A binder for this site had to cover exposed leucine and aromatic side chains while also accommodating the acidic and amide groups around them, which are costly to bury without a partner. The target was a CesD/SycD/LcrH family type III secretion system chaperone from Enterobacterales, possibly a single domain of it, and the binder was a 63-residue minibinder with two helices. All structures and outcomes below came from a structural model and remain plausible but untested predictions.

Target sequence: MIAPDDIGQLRAFFASGGALYMLNDTSREEMDTLWRYACQLLQQDDAAGARNLLQLLVYNDGWNSDFLLTLGVACQRMKAHEEALFYLAQAARILVVDPRPSWLMAQSAMAMARWDSVSELLTSTLTLAAEQPAYRELVATARKQLLRCQRQLSEGENG

Starting binder: SELLIDLIEILEPGIDILEDPIKKLEEEGDPSLDEVVKIMKKMKKKNKKLKKKFEKMYEKELQ

Predicted starting complex, target first:
Amino acid sequence: MIAPDDIGQLRAFFASGGALYMLNDTSREEMDTLWRYACQLLQQDDAAGARNLLQLLVYNDGWNSDFLLTLGVACQRMKAHEEALFYLAQAARILVVDPRPSWLMAQSAMAMARWDSVSELLTSTLTLAAEQPAYRELVATARKQLLRCQRQLSEGENG
Amino acid sequence: SELLIDLIEILEPGIDILEDPIKKLEEEGDPSLDEVVKIMKKMKKKNKKLKKKFEKMYEKELQ
């Protein structure tokens, strides 16, 4: 890996898609090992520990969608929904045909009672997940959530 | 430069954030997590080194 020696080289490195871990001689396998440990922390209900470790991983590789998605989930477990939306939106820019970022964003939007956003996010989710057997349960859940969302929007108009 | 300050600010908490997990895992002594501890220690050391490099670059800009 080439290590930049001045600010101009450093700016060019990041502008070309470079990531901090490339400057640190840290391997993707090592980061994946830490990522799996962070997932284990979430499983053990240590969302704060997981969030801290995932933040470190995202700093080192802001292009890794698994780190971003998992960090979004950790933020959700901590009820830090604005932070979750920030990282999940970054994941959506990478995973452009994947329904998972918009579906996870919808969960945070629902927790914050932002029903207009929920409607948009779940509609996106359903479009991206359409006719994919792997997402059959996600589709079923998203449809139920969209019906609930439509009732909430109706009640707000009548209220 | 704003880039160098941003990078230094990312690396400093990244170093600090690893201190407690390393201590906790060493005290627990779970062999299945030995590789995790090794990687955390390596990253902490490398982050310190890289932060010093960026601090030197920033000092040069101020001169």

In the starting model, the binder's first helix ran from target I7, L10 and F14 past Y59 and L56 to Y37. Its second helix returned from Y37 past target E30 and the N24–T26 loop toward the target's N-terminus. Each candidate carried replacements in the binder and was compared with the reference, the best design up to that point.

M40F ranked worse than the starting design. In the second helix, M40 had rested against target Y37 and L53, and phenylalanine kept these while adding L34. However, binder K42 stopped packing on target E30, and binder M43 left target T26. The rigid ring may have displaced neighbours that flexible methionine accommodated.

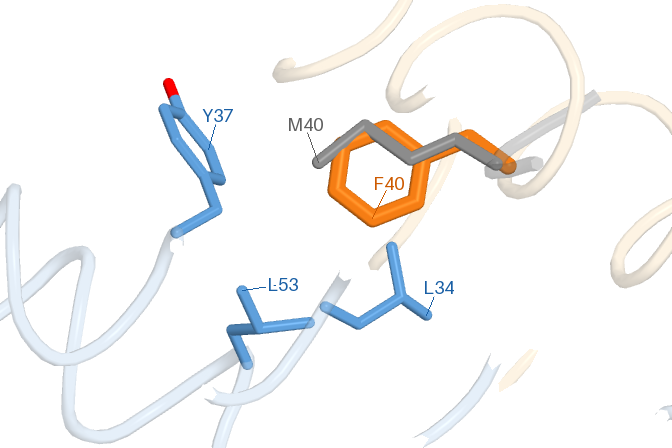
M40F beside target L34, Y37 and L53, with the old side chain in gray, the new one in orange and target residues in blue. Dashes in these pictures mark polar contacts in a single prediction; the description keeps to bonds found in a majority of the models.

S1A/K53R was predicted to bind worse. The binder's first residue only grazed target I7 and R11 in either form, and arginine at 53 made the same hydrogen bond as lysine to the backbone of target P4. The contacts did not explain the decline.

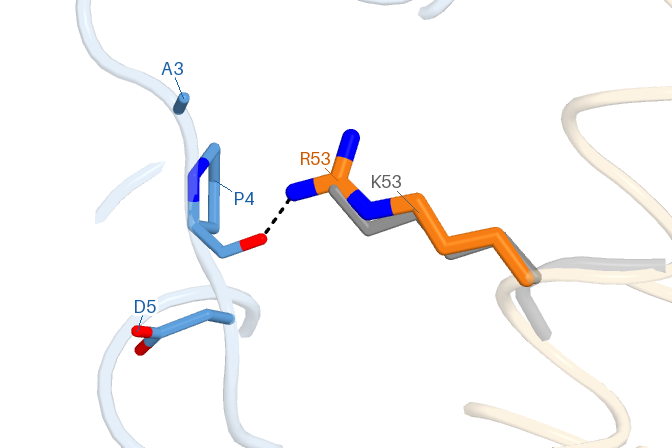
K53R with target A3, P4 and D5.

E35K/K46N ranked better and became the reference. K46, in the second helix, had formed a salt bridge with target D25. Asparagine gave this up but hydrogen-bonded to the backbone of target N24 and still packed against that residue, while binder K42 settled against D25. K35 made only light contact with target E29 and T33, although a positive charge plausibly suited this acidic stretch better than glutamate. Neither replacement was tested alone, so the credit could not be divided.

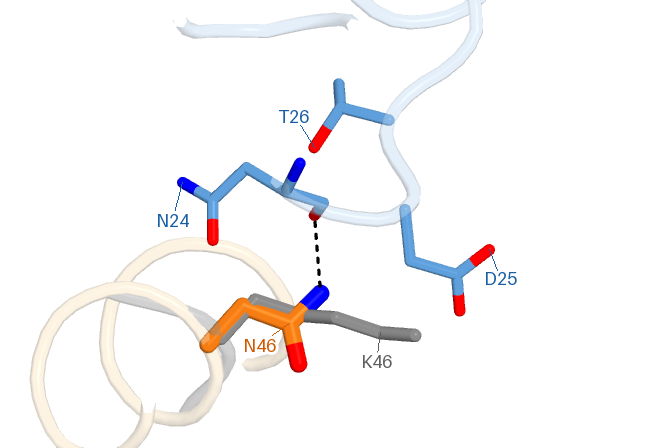
K46N with target N24, D25 and T26.

L25I left the ranking about level and was not kept. Both isomers packed against target Y37 from the end of the first helix, suggesting that the ring accepted either aliphatic shape.

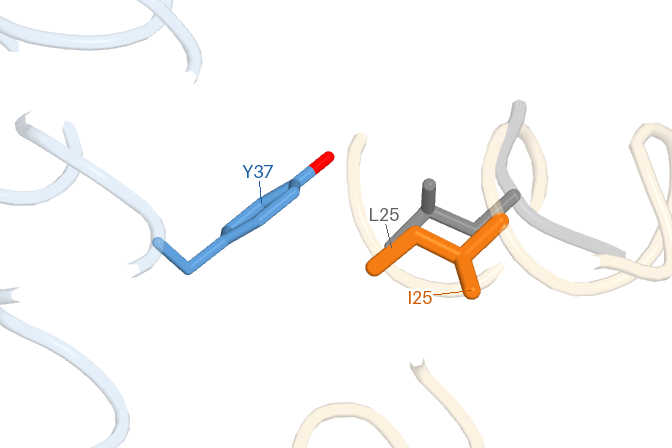
L25I with target Y37.

L18Y was predicted to bind far worse. Like leucine, tyrosine lay against target L56, and it added a hydrogen bond to target N60. Yet binder I17 shifted from target N52 to L56, binder M40 lost target Y37, and binder K42 no longer packed on target D25. The larger ring probably disturbed the seating of both helices, at a cost that its hydrogen bond could not repay.

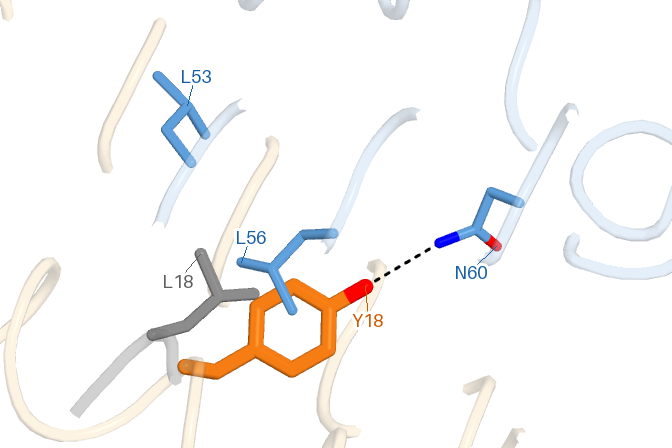
L18Y with target L53, L56 and N60.

The candidate V36I/I39F ranked worse. In the second helix, I36 extended valine's contact with target Y37 to T33 and L34, while F39 met the same target residues as isoleucine, E30, T33 and L34. Farther along, binder N46 and N47 lost their hydrogen bonds to target N24, with N46 turning to D25 and T26. The added bulk may have shifted the helix, though neither replacement could be singled out.

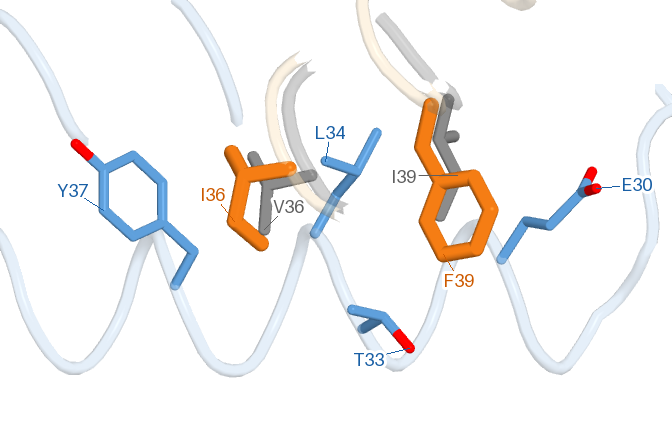
V36I/I39F with target E30, T33, L34 and Y37.

With L33P, the design ranked far worse. L33 had packed on target Y37 from the loop joining the binder's helices, but the proline variant gave no reliable bound arrangement from which to read contacts. Proline restricts the backbone and lacks an amide hydrogen, so it may have distorted the turn.

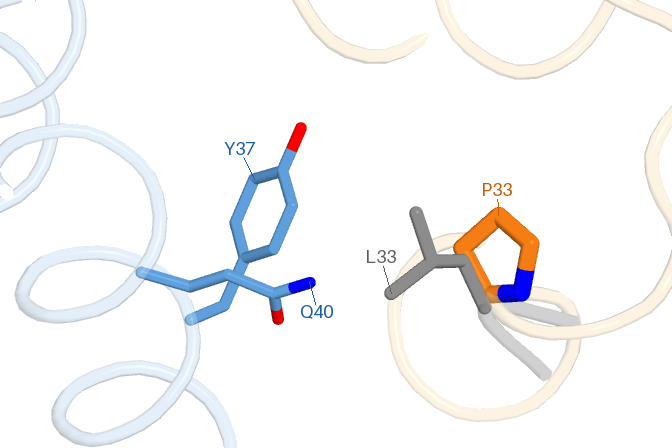
L33P with target Y37 and Q40.

L25E/N46H was predicted to bind far worse. Glutamate exchanged leucine's packing on target Y37 for a hydrogen bond, and binder M40 lost both Y37 and L53 of the target. Histidine preserved the hydrogen bond to the target N24 backbone and also touched D25. Since isoleucine had been tolerated at 25, a charge beside the hydrophobic cluster was a likely cause, but a contribution from histidine could not be excluded.

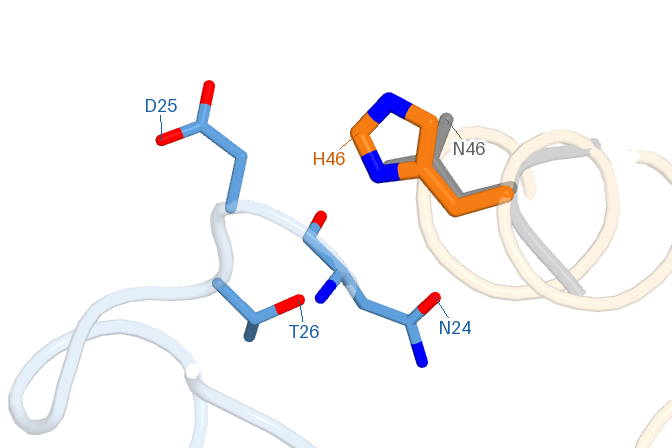
N46H with target N24, D25 and T26.

L3I made no appreciable difference to the ranking, and the reference stood. Near the start of the first helix, isoleucine covered target L10, R11 and F14 just as leucine had.

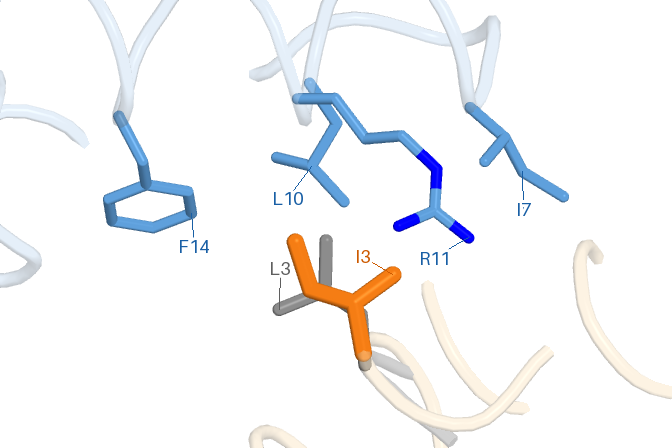
L3I with target I7, L10, R11 and F14.

G14M was predicted to bind better and was carried forward alongside E35K/K46N. Glycine, midway along the first helix, had scarcely reached target L56, whereas methionine packed against target L20, L56 and Y59. Binder P13 also gained contact with Y59, binder I17 with L56, and binder K42 formed a salt bridge with target D25. The flexible nonpolar side chain appeared to fill a vacant hydrophobic space, and methionine's greater helix propensity may also have helped.

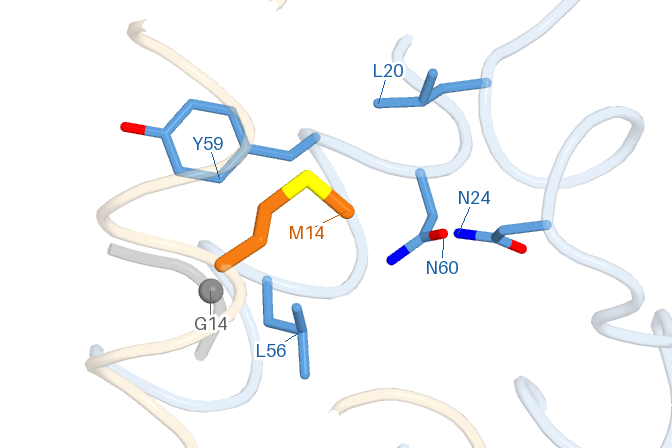
G14M with target L20, N24, L56, Y59 and N60.

F54Y ranked about the same as this new reference and was not adopted. Either ring packed on target L10 from the second helix, and the hydroxyl found no hydrogen-bond partner on the target. Nearby, binder K53 moved its hydrogen bond from the backbone of target A3 to that of P4.

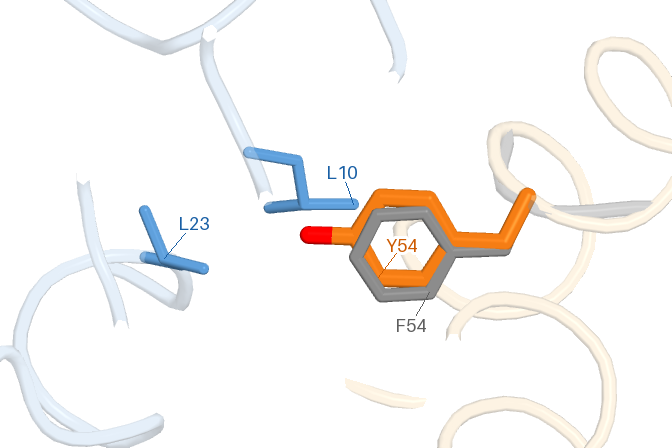
F54Y with target L10 and L23.

For L11Y, predicted binding was essentially unchanged, and leucine stayed. Tyrosine, in the first helix, packed on target L20, which leucine had only brushed, but binder M14 lost that same contact. One side chain seemed simply to have taken over from another.

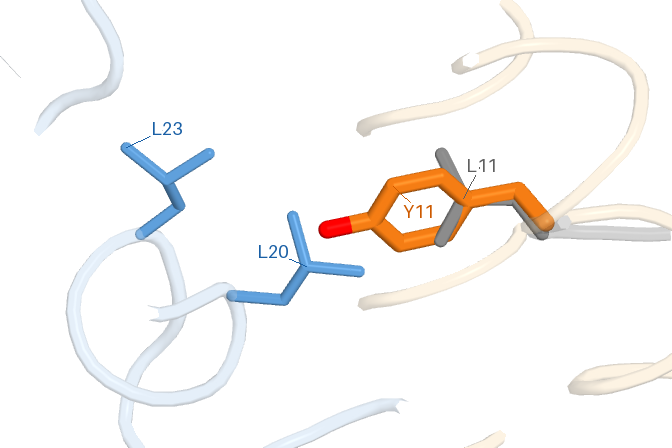
L11Y with target L20 and L23.

L18S ranked worse. The small polar serine hardly reached target L56, and the I17–N52, M40–Y37 and K42–D25 packing (binder residue first) disappeared, as it had with tyrosine. Similar losses from a larger and a smaller residue suggested that leucine helped set the spacing between binder and target.

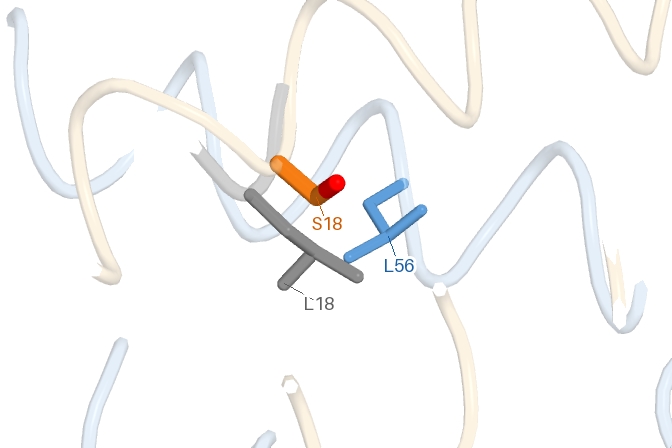
L18S with target L56.

L3N/M43S ranked level with the reference and was set aside. Asparagine gave up leucine's packing on target L10, R11 and F14, retaining only a slight touch on R11. Serine likewise gave up methionine's packing on target T26, L34 and L56. New contacts elsewhere, including binder K35 on target T33 and binder E61 on target I7, may have compensated, or these positions mattered less than their contacts implied.

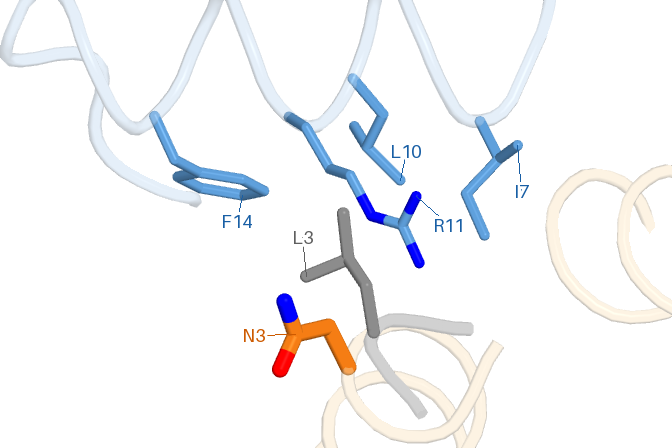
L3N with target I7, L10, R11 and F14.

The pair L18A/F54L was predicted to bind worse. Both smaller side chains drew back from their partners, A18 from target L56 and L54 from target L10. Binder M40 again lost target Y37, and binder K42 lost its packing and salt bridge with target D25. The resemblance to L18S pointed to position 18, although the cost of removing the ring at 54 was not isolated.

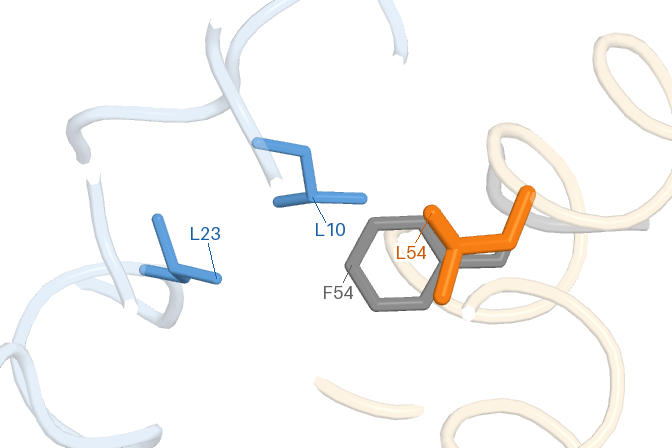
F54L with target L10 and L23.

I39V had little effect on the ranking and was not retained. Valine still reached target E30, T33 and L34, so isoleucine's extra carbon appeared dispensable.

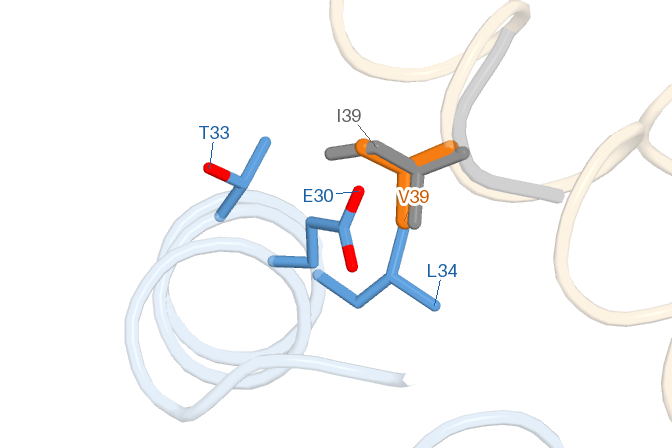
I39V with target E30, T33 and L34.

L33M ranked on a par with the reference, which remained in place. Methionine maintained the loop's packing on target Y37. Together with the proline result, this suggested that the position accepted another long nonpolar side chain provided the backbone stayed unconstrained.

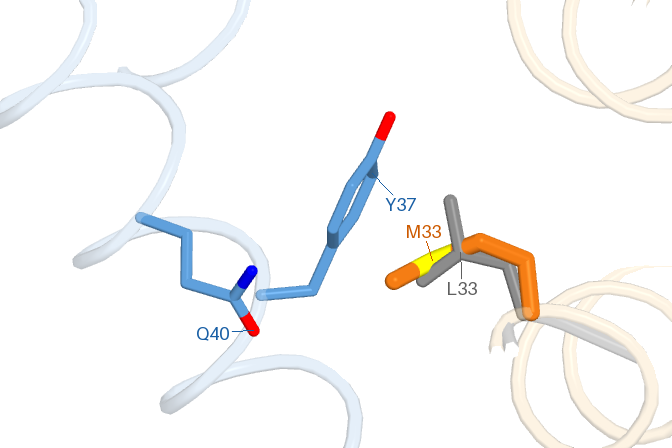
L33M with target Y37 and Q40.

I17A/V36P ranked worse. I17 had lain across target N52, Q55 and L56, whereas alanine held no stable contact, and neighbouring binder M14 lost L56 too. Proline at 36 touched target T33 instead of Y37 and may have strained the start of the second helix. Either replacement could have accounted for the decline.

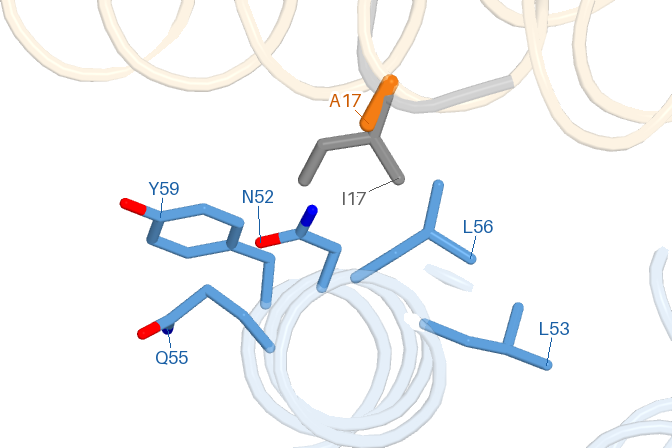
I17A with target N52, L53, Q55, L56 and Y59.

The best design overall combined G14M/E35K/K46N. It was predicted to bind better than the starting design, and its interface was modelled with confidence. In that model, binder K35 formed a salt bridge with target E29.

Final binder: SELLIDLIEILEPMIDILEDPIKKLEEEGDPSLDKVVKIMKKMKKNNKKLKKKFEKMYEKELQ

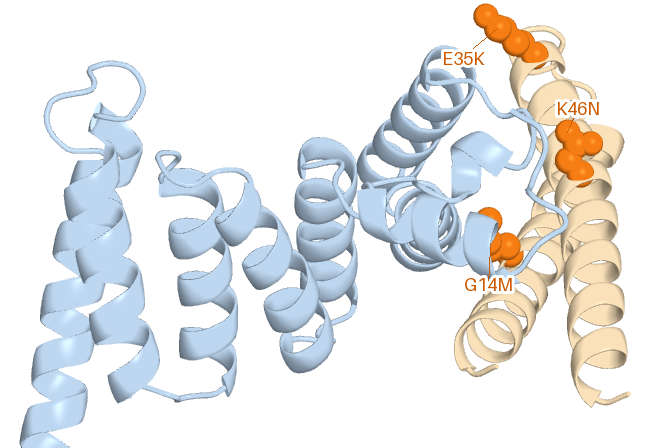
The final complex, with the target in pale blue, the binder in pale orange and the side chains that differ from the start as orange spheres.

Taken together, the predictions favored well-fitted nonpolar side chains over target L20, L56 and Y59. At binder position 14 this meant methionine rather than glycine, and at 18 leucine rather than a larger ring or a small residue, with I17 alongside. Around target Y37, they favored leucine or isoleucine at binder position 25, leucine or methionine at 33, and methionine over phenylalanine at 40. Valine at 36 and isoleucine or valine at 39 completed this cluster.

Along the target's polar stretch from N24 to E30, the preferred binder offered lysines at 35 and 42 for the carboxylates and asparagines at 46 and 47 for hydrogen bonds to N24, although these were not assessed individually. Binder positions 3, 11 and 43 appeared more permissive, and 54 accepted phenylalanine or tyrosine. The predictions argued against proline at 33 and added bulk at 18 or 40. On evidence from paired replacements only, they also discouraged glutamate at 25, proline at 36, alanine at 17 and enlarging 36 and 39 together.